# Fitting a three-helix minibinder to the DNA polymerase III chi subunit

The target is the chi subunit of DNA polymerase III from *Ideonella*, and the sequence shown may be one domain of it. In bacteria, chi links the polymerase's clamp loader to single-stranded DNA-binding protein. The binder is a 64-residue minibinder with three helices.

Target sequence: MEERRAKRCDGPSRGAADALCVGAGGLQRLGLSMASVVFITGIPDVLAYAARLLRKKAQEGDRLAVLGSAAVLNRLDQRLWEEPVGDFTPHLRHPQGAPLPATGRRTRIWLLDAPEPSLPWSSAVNLGIDPELLTGFERVADLVGTAPEDAAAGRARWRQYTALGWQVQHHPLA

Starting binder sequence: MEELYEAMKKESKKNPKIREEFKEAQKKYRKDYKDEIRTSGYDPDEAVEIVKSYILVELIEKLQ

Predicted complex (target, then binder):
């Protein structure tokens, strides 16, 4: 027997899965922002981690925007193309300022070096861009490597998300 | 053709020659993937399937 509470969310005391049912959409109607970010930290190879995450999410049918510098995204684009051998994660690398393609708008994974307002997606992976540029998203996974400069930049982004009113969660890799 | 592609992919996990030919072909056709999207108007899912067919034909010819 399907319980209504599992599918309807029974308010803010429920876990992350139920937050999607009640979450940012409902609170935006009341003028409140409930955007959330999960920091995944201690990642030895951020691009390898991102590639695996994106492949899994695309296979599950999820839609994700990936935000980062052009240099980082070009390397991720290559990683997604080259690994694993014989498998490819369909994705669109969309550089800032390029015209949107006539087709492929339903493609699940987009690599963006700047937010694209015409895309209606609410979930993103952040590979290091300024949180002020993410205000259109409801859910963000922020990936932080082990190098000291990456950790320092991650802490700076954490402070920025907090100042912008995001809910911040931390998932260190064990 | 898709069945043969998957068989070649499985074989590449245990045959280094096939794995290297796969890697070489994959690198070779990266530009074609981008060109199928940008100039031919295919979405990325279609472009992947087209490029897989290019790779398969090349592997068959090289491994005969």
């Amino acid at each position: 027997m399907e319980e209504r509470r599992a599918k309807r969310c029974d308010g803010p005391s429920r876990g992350a899965a139920d937050a999607l049912c009640v979450g940012a959409g409902g609170l935006q109607r009341l003028g409140l922002s409930m955007a959330s970010v999960v920091f995944i930290t201690g990642i030895p190879d951020v691009l390898a981690y991102a590639a695996r995450l994106l492949r899994k999410k695309a296979q599950e049918g999820d839609r994700l925007a990936v935000l980062g510098s052009a240099a980082v995204l070009n390397r991720l684009d290559q990683r997604l193309w080259e690994e694993p051998v014989g498998d490819f994660t369909p994705h669109l690398r969309h550089p800032q300022g390029a015209p949107l393609p006539a087709t492929g708008r339903r493609t699940r994974i987009w690599l963006l070096d700047a937010p694209e307002p015409s895309l209606p997606w609410s979930s993103a992976v952040n590979l290091g861009i300024d949180p002020e540029l993410l205000t259109g998203f409801e859910r963000v996974a922020d990936l932080v490597g082990t190098a000291p400069e990456d950790a320092a930049a991650g802490r700076a982004r954490w402070r920025q998300y907090t100042a912008l009113g995001w809910q911040v969660q931390h998932h260190p890799l064990a | 053709m898709e069945e043969l592609y998957e068989a070649m992919k499985k074989e590449s996990k245990k045959n280094p020659k096939i794995r290297e030919e796969f890697k070489e072909a994959q690198k070779k056709y990266r530009k074609d993937y981008k060109d199928e999207i940008r100039t031919s108007g295919y979405d990325p899912d279609e472009a992947v399937e087209i490029v897989k067919s290019y790779i398969l034909v090349e592997l068959i010819e090289k491994l005969q």

Every structure and every binding outcome below is computed from modeled complexes; none has been measured.

The site on the target mixes greasy and charged surface. Trp81, Val85, Phe88 and Pro90 offer hydrophobic contact. Asp77, Glu82 and Asp87 are acidic, while Arg93, Arg106 and Arg108 are basic. Several loop residues also expose backbone that can hydrogen bond. In the starting model, binder helices 1 and 2 cover the stretch from Asp77 to Phe88, and helix 3 covers Phe88, Pro90 and Thr107.

Each variant is compared with the parent sequence, meaning the best design so far.

## D43S + D45E

Binder Asp43, in the loop before helix 3, only grazes the target's Thr103 and Gly104. Asp45, at the start of helix 3, packs against the target's Pro90.

Introducing D43S + D45E into the binder is predicted to raise its affinity for the target, and both changes enter the parent sequence. Ser43 now packs on the target's Arg106. Glu45 keeps Pro90 and adds a salt bridge to Arg108, and binder Arg38 gains a side-chain hydrogen bond to the backbone of Arg93. A likely reason is the new pairing of opposite charges at Arg108, though the two changes were not separated.

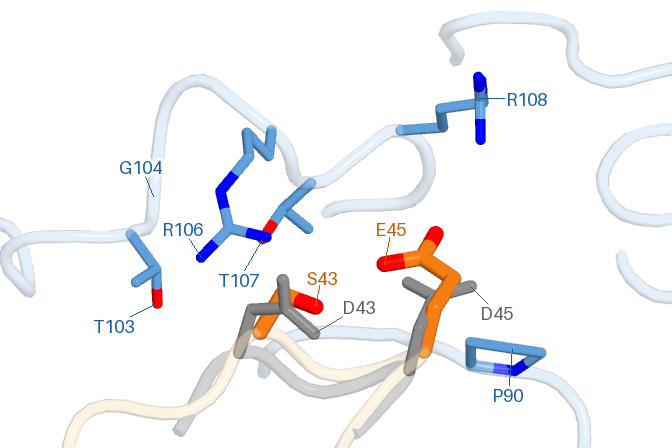
D43S and D45E beside target residues Thr103, Arg106 and Arg108, with old side chains gray, new ones orange and the target blue. These views use one predicted model apiece and draw its polar contacts as dashes; only those that persist from model to model count as bonds in the text.

## Y5N + Y29F

Tyr5, on helix 1, packs on the target's Gly86 and its side chain hydrogen bonds to that residue's backbone. Tyr29, on helix 2, makes only slight contact with Trp81.

The Y5N + Y29F variant's predicted binding to the target falls far below the running best, so the parent stays. The model does not place either new residue reliably, so there are no new contacts to interpret. Losing the Tyr5 contacts may contribute, but the pair cannot be split.

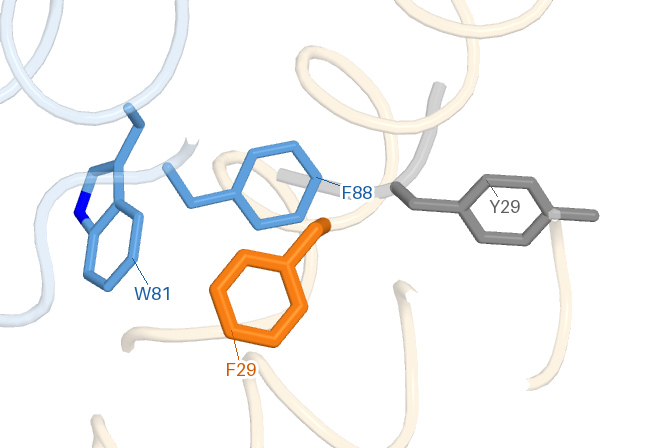
Y29F near target residues Trp81 and Phe88.

## F22Y

Phe22, on helix 2, packs on the target's Val85 and Gly86. Tyrosine keeps the ring and adds a hydroxyl group.

Here is the predicted call for F22Y: binding is down, and phenylalanine stays. Tyr22 still packs on Val85 and Gly86, so the contacts do not explain the loss. One possibility is that the added polar group sits poorly against a greasy neighbor such as Val85.

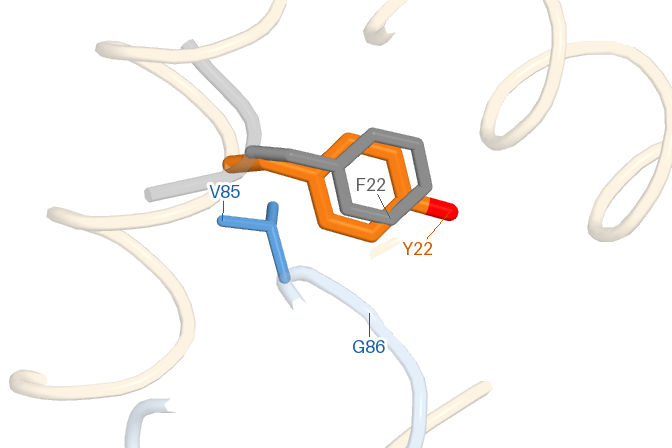
F22Y against target residues Val85 and Gly86.

## K9L + P44V

Lys9, on helix 1, packs on the target's Gly86 and Asp87 and forms a salt bridge with Asp87. Pro44, at the start of helix 3, packs on Pro90, His91 and Thr107.

In our computational screen, K9L + P44V was predicted to weaken binding, and neither change is kept. Leu9 touches only Gly86, and Val44 keeps Pro90 and Thr107 but loses His91. Leucine has no charge to offer Asp87, which probably hurts, although the smaller contact at position 44 may share the blame.

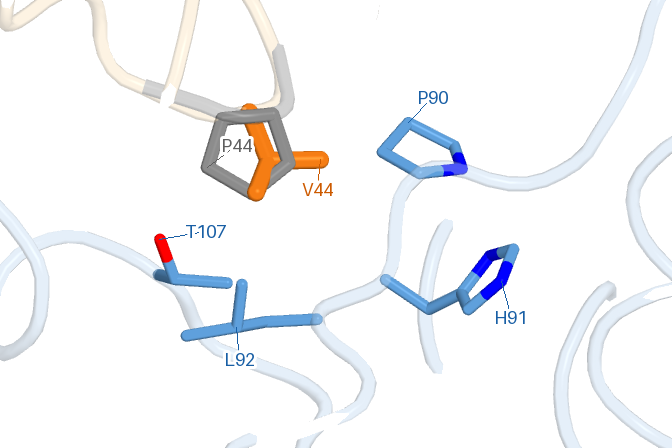
P44V near target residues Pro90, His91, Leu92 and Thr107.

## R19I + F22V

Both residues are on helix 2 and face the same part of the target. Arg19 packs on Val85, and Phe22 packs on Val85 and Gly86.

Regarding the target, the R19I + F22V variant was predicted to be a worse binder than the running best, so the parent is unchanged. Ile19 now only brushes Val85, and Val22 no longer reaches Gly86. Binder Lys9 also loses its packing on Asp87. The simplest inference is that two shorter side chains cover less of this surface; which one matters more is unknown.

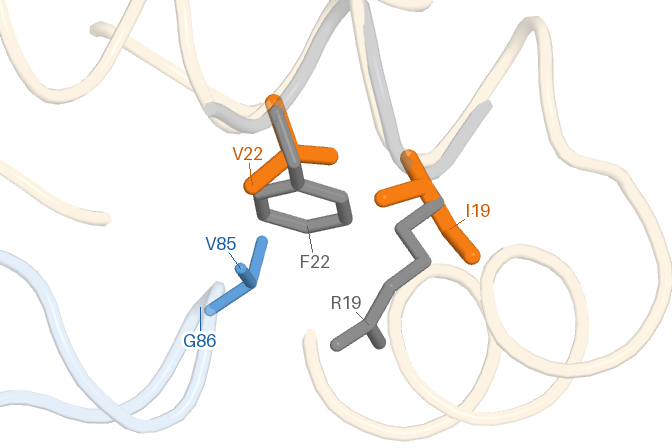
R19I and F22V over target residues Val85 and Gly86.

## I37F

Ile37, late in helix 2, lightly touches the target's His91 and Leu92.

Change: I37F. Predicted effect on the binder's hold on the target: looser. Isoleucine stays. Phe37 makes no steady contact of its own, and changes appear elsewhere. Binder Tyr33 loses its side-chain hydrogen bond to the backbone of His91. Gln26 loses its backbone hydrogen bond to Trp81, but its side chain gains bonds to the backbone of Pro84 and Asp87. The bulkier ring may disturb how helix 2 sits, an inference from these scattered shifts.

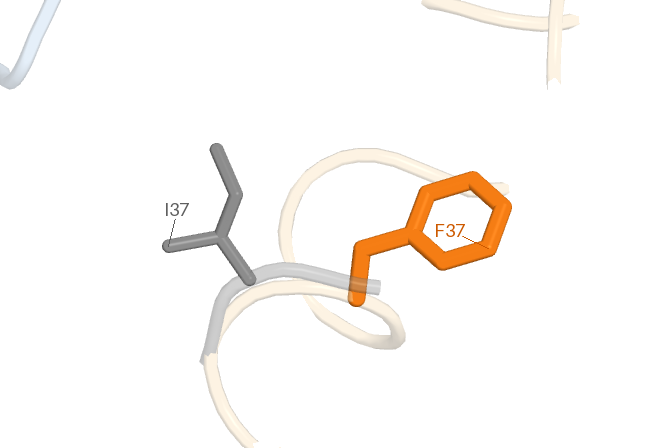
I37F, with the old binder laid onto the new pose; no target residue is close enough to be drawn.

## R38K + Y42I

Arg38, near the end of helix 2, hydrogen bonds through its side chain to the backbone of the target's Arg93. Tyr42, in the loop, uses its own backbone to hydrogen bond with Thr103.

Introducing R38K + Y42I into the binder is predicted to lower its affinity for the target, and the parent carries on. Lys38 has no steady contact, and Ile42 merely grazes Thr103. Two hydrogen bonds are gone, and Lys9 no longer packs on Asp87. Those losses fit the result, but the pair does not reveal which change costs more.

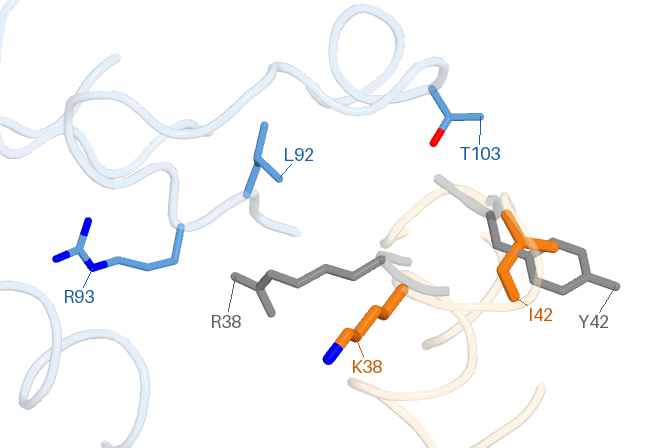
R38K and Y42I near target residues Leu92, Arg93 and Thr103.

## G41A + E46I

Gly41, in the loop, lightly touches the target's Thr103. Glu46, on helix 3, forms a salt bridge with Arg106.

The G41A + E46I variant's predicted binding to the target underperforms the running best, and both changes are dropped. Ala41 makes slight contact with Thr103 and Arg106, while Ile46 has no steady contact at all. Gln26 also loses its backbone hydrogen bond to Trp81. Isoleucine cannot pair with a positively charged arginine, a probable cause, though G41A is not cleared.

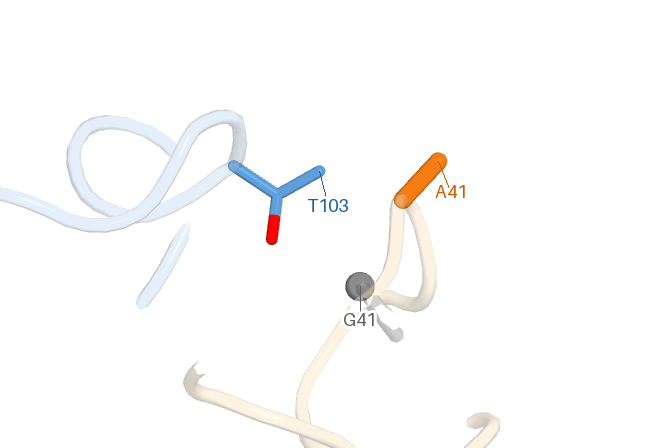
G41A beside target residue Thr103.

## Q26E + S43A

Gln26 lies mid-helix 2. Its backbone hydrogen bonds to the target's Trp81, its side chain bonds to the backbone of Trp81 and Gly86, and it packs on Phe88. Ser43, in the loop, packs on Arg106.

Here is the predicted call for Q26E + S43A: binding is far down, and the parent stands. Glu26 keeps a side-chain hydrogen bond to the backbone of Gly86 and packs on Val85 and Phe88, but both bonds to Trp81 disappear. Ala43 still packs on Arg106. Binder Val51 loses Trp81 as well. A negative charge near the target's Glu82 and Asp87 is a plausible problem, with the caveat that two changes came together.

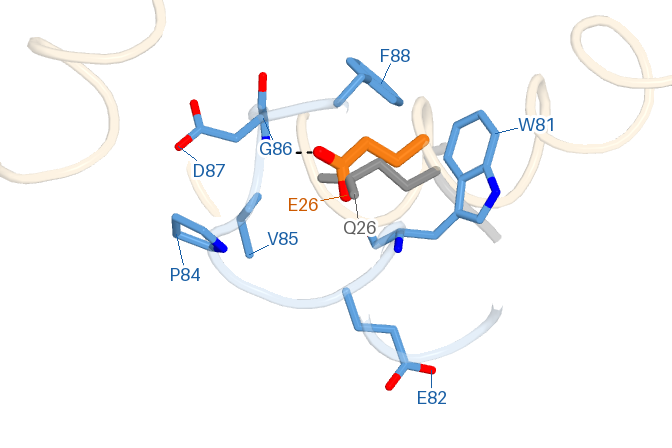
Q26E near target residues Trp81, Glu82, Gly86 and Asp87.

## Q26I + R30K

Gln26 has the hydrogen bonds just described. Arg30, one turn along helix 2, forms a salt bridge with the target's Asp77 and packs on Gln78 and Trp81.

In our computational screen, Q26I + R30K was predicted to weaken binding, so glutamine and arginine remain. Ile26 packs on Trp81 but has lost every hydrogen bond. Lys30 also packs on Trp81, without the salt bridge or the Gln78 contact, and Val51 again loses Trp81. Isoleucine's side chain cannot hydrogen bond, which likely matters where target backbone is exposed; the share owed to R30K is unclear.

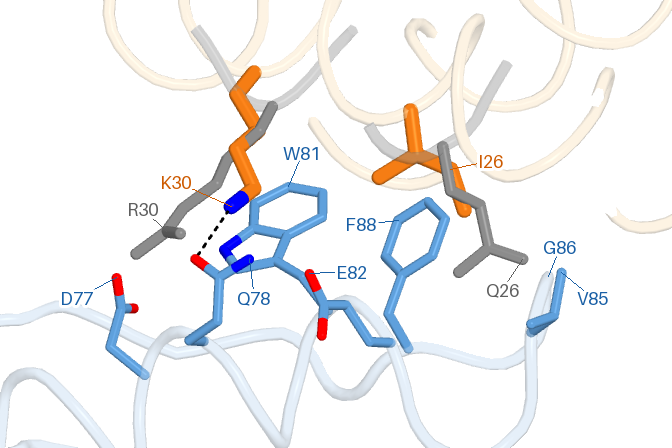
Q26I and R30K near target residues Asp77, Gln78, Trp81 and Gly86.

## S12Q + Y42N

Ser12, on helix 1, has no steady contact with the target. Tyr42, in the loop, holds Thr103 through a backbone hydrogen bond.

Regarding the target, the S12Q + Y42N variant was predicted to be a better binder than the running best, and both changes join the parent. Gln12 now packs on Val85, and Asn42 keeps the backbone bond to Thr103. Lys9 gives up its packing on Asp87. The longer side chain at position 12 probably helps by reaching the target, but the contribution of Y42N remains open.

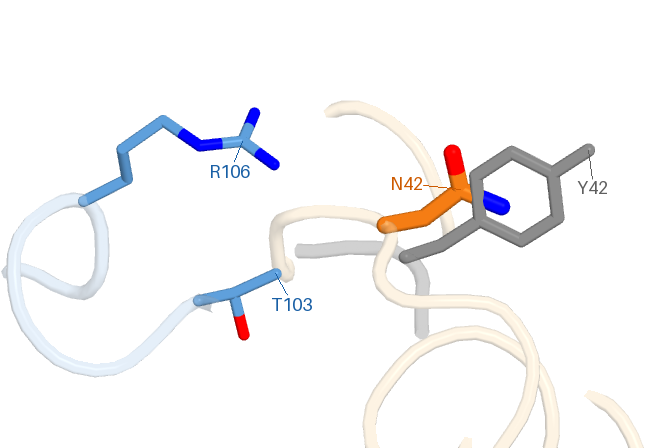
Y42N beside target residues Thr103 and Arg106.

## Y29Q

Tyr29, on helix 2, makes only slight contact with the target's Trp81. This time it changes alone.

Change: Y29Q. Predicted effect on the binder's hold on the target: looser. Tyrosine stays. Gln29 has no steady contact, and neighboring Gln26 loses its packing on Val85. So little direct contact is lost that the interface alone hardly explains the drop; replacing an aromatic ring with a polar chain may matter within the binder itself.

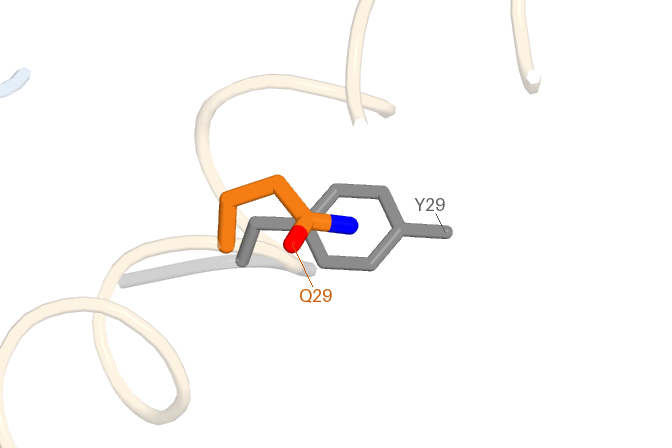
Y29Q on helix 2; no target residue is close enough to be drawn.

## R30Q + E45D

Arg30 forms a salt bridge with the target's Asp77 and packs on Gln78 and Trp81. Glu45 packs on Pro90 and forms a salt bridge with Arg108.

Introducing R30Q + E45D into the binder is predicted to keep its affinity for the target about the same, and the parent is retained. Gln30 swaps the salt bridge for a hydrogen bond to Gln78 and still packs on Trp81. Asp45 keeps both Pro90 and Arg108. Aspartate carries the same charge as glutamate, which fits the preserved contacts there.

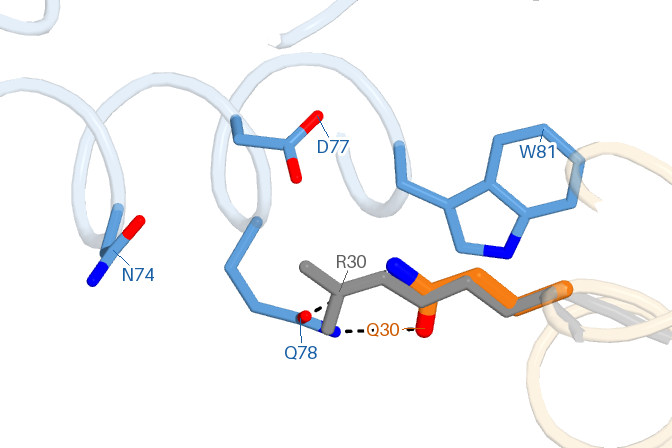
R30Q near target residues Asp77, Gln78 and Trp81.

## Q26K + R30E

Gln26 bonds to the backbone of Trp81 and Gly86 through its side chain, bonds to Trp81 through its own backbone, and packs on Val85 and Phe88. Arg30 has its salt bridge with Asp77.

The Q26K + R30E variant's predicted binding to the target roughly parallels the running best, so neither change is adopted. Lys26 keeps the backbone bond to Trp81, and its side chain now bonds to the backbone of Trp81, Pro84, Val85 and Asp87. Glu30 retains only its packing on Trp81, and Tyr5 loses its packing on Gly86. A gain at 26 may be offset by a loss at 30, where a negative side chain cannot pair with Asp77.

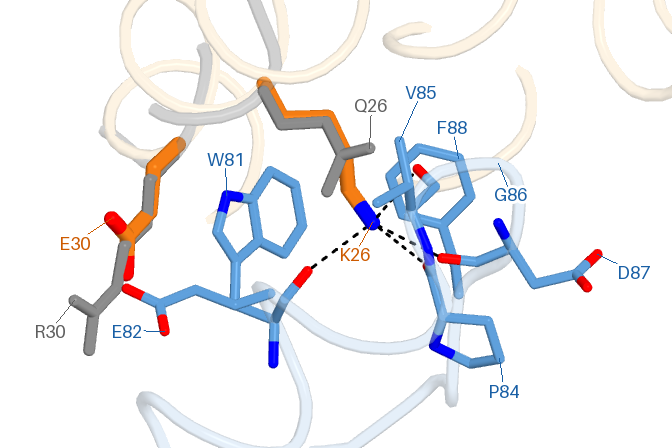
Q26K and R30E near target residues Trp81, Pro84, Val85 and Asp87.

## Q26K

Here the change at position 26 stands alone, with Arg30 left in place. The old glutamine contacts are those listed above.

Here is the predicted call for Q26K: binding is up, and lysine enters the parent sequence. Lys26 makes the same wide set of hydrogen bonds to target backbone and packs on Val85 and Phe88. Val51 gains Phe88, while Tyr5 loses its packing on Gly86. A long, positively charged side chain suits a site with Glu82 and Asp87 nearby. Set beside the previous variant, this result suggests that R30E carried a cost.

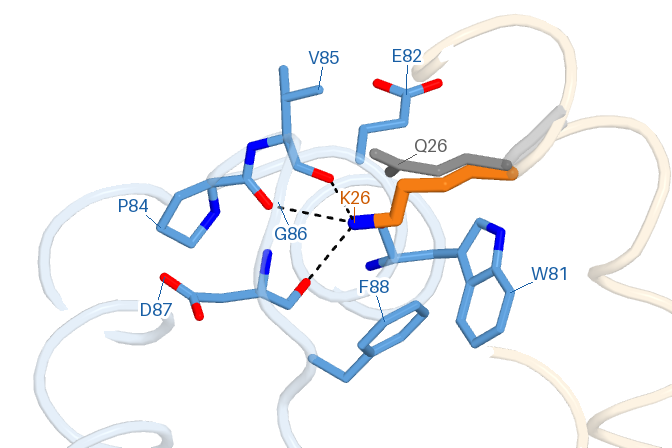
Q26K near target residues Trp81, Pro84, Val85 and Asp87.

## R38L

Arg38 hydrogen bonds through its side chain to the backbone of the target's Arg93. Leucine removes both the charge and that ability.

In our computational screen, R38L was predicted to leave binding about unchanged, and arginine stays in the parent. Leu38 only brushes Leu92 and Pro101. The lost hydrogen bond seems to count for little here, perhaps because leucine finds some greasy contact in return.

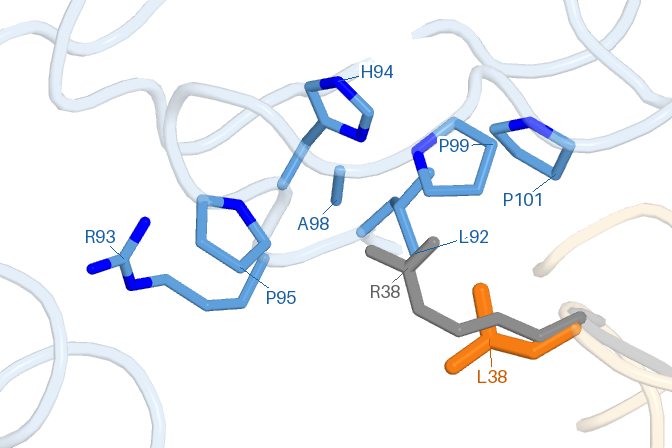
R38L near target residues Leu92, Arg93 and Pro101.

## Y29L

Tyr29 again changes alone, this time to a greasy side chain without a ring. Its contact with Trp81 is slight.

Regarding the target, the Y29L variant was predicted to be a far worse binder than the running best, and tyrosine is kept. Yet Leu29 packs on Trp81 more firmly than tyrosine did, so the contacts do not explain the result. As with Y29Q, a role for the tyrosine inside the binder is possible but unproven.

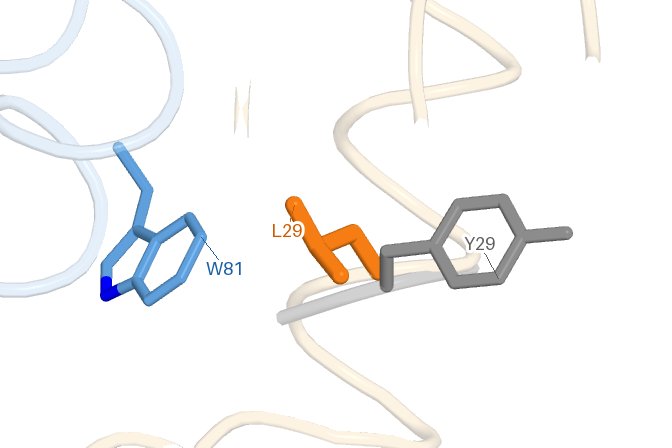
Y29L beside target residue Trp81.

## S53G

Ser53, on helix 3, has no steady contact with the target.

Change: S53G. Predicted effect on the binder's hold on the target: neither tighter nor looser, to within a small margin. Serine stays. Gly53 makes no steady contact either, which fits the flat result, although Val51 loses its packing on Phe88.

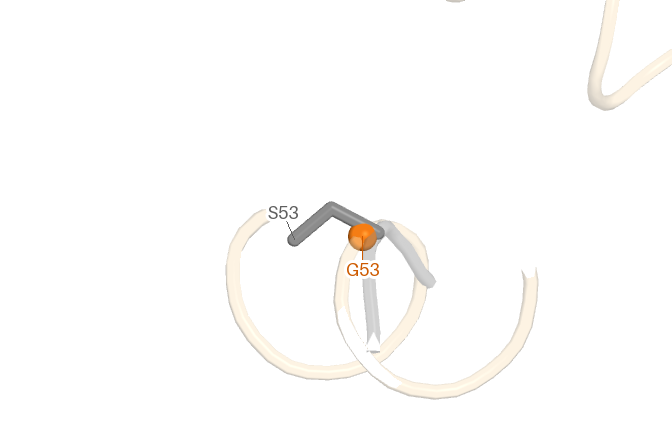
S53G on helix 3; no target residue is close enough to be drawn.

## The best design

The best design carries S12Q, Q26K, Y42N, D43S and D45E, and it is predicted to bind far better than the starting sequence.

Final binder sequence: MEELYEAMKKEQKKNPKIREEFKEAKKKYRKDYKDEIRTSGNSPEEAVEIVKSYILVELIEKLQ

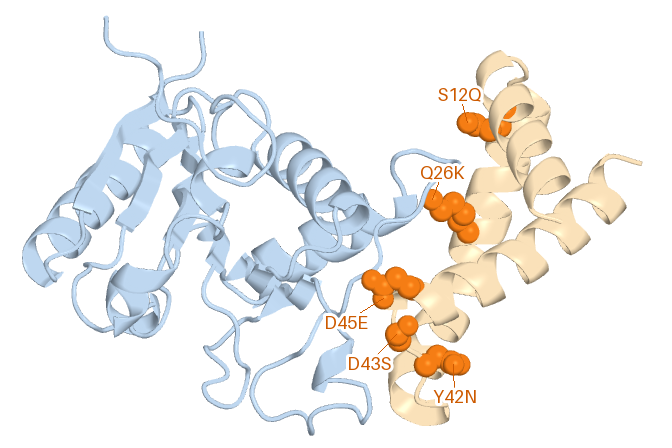
The whole final complex, with the target pale blue, the binder pale orange and the changed side chains as orange spheres.

## What this target wants from a binder

The predictions favor a long, positive side chain at position 26, in the middle of helix 2. Lysine there reaches the backbone of Trp81, Pro84, Val85 and Asp87. Glutamate and isoleucine both came out worse, though each arrived with a second change.

Around that center, the predictions favor phenylalanine at 22 over tyrosine, and probably over valine. Glutamine at 12 appears to add useful cover on Val85. Lysine at 9 and arginine at 30 match the acidic Asp87 and Asp77, but position 30 tolerated glutamine in a paired variant, so its salt bridge looks helpful rather than essential.

On helix 3, the arginines call for acids: 45 facing Arg108, where glutamate and aspartate both serve, and 46 facing Arg106. Proline at 44 looks worth keeping, with the doubt that it was only tested alongside K9L. In the loop, the backbone bond from position 42 to Thr103 survives with asparagine but not with isoleucine.

Avoid replacing Tyr29: glutamine, leucine and, in a pair, phenylalanine all did worse, for reasons the contacts don't show. Avoid extra bulk at 37 too. Positions 38 and 53 appear more forgiving, given the flat results for R38L and S53G. Tyr33, Lys34, Val48 and Val51 also touch the target in the final model, but they were never varied, so their importance remains an open question.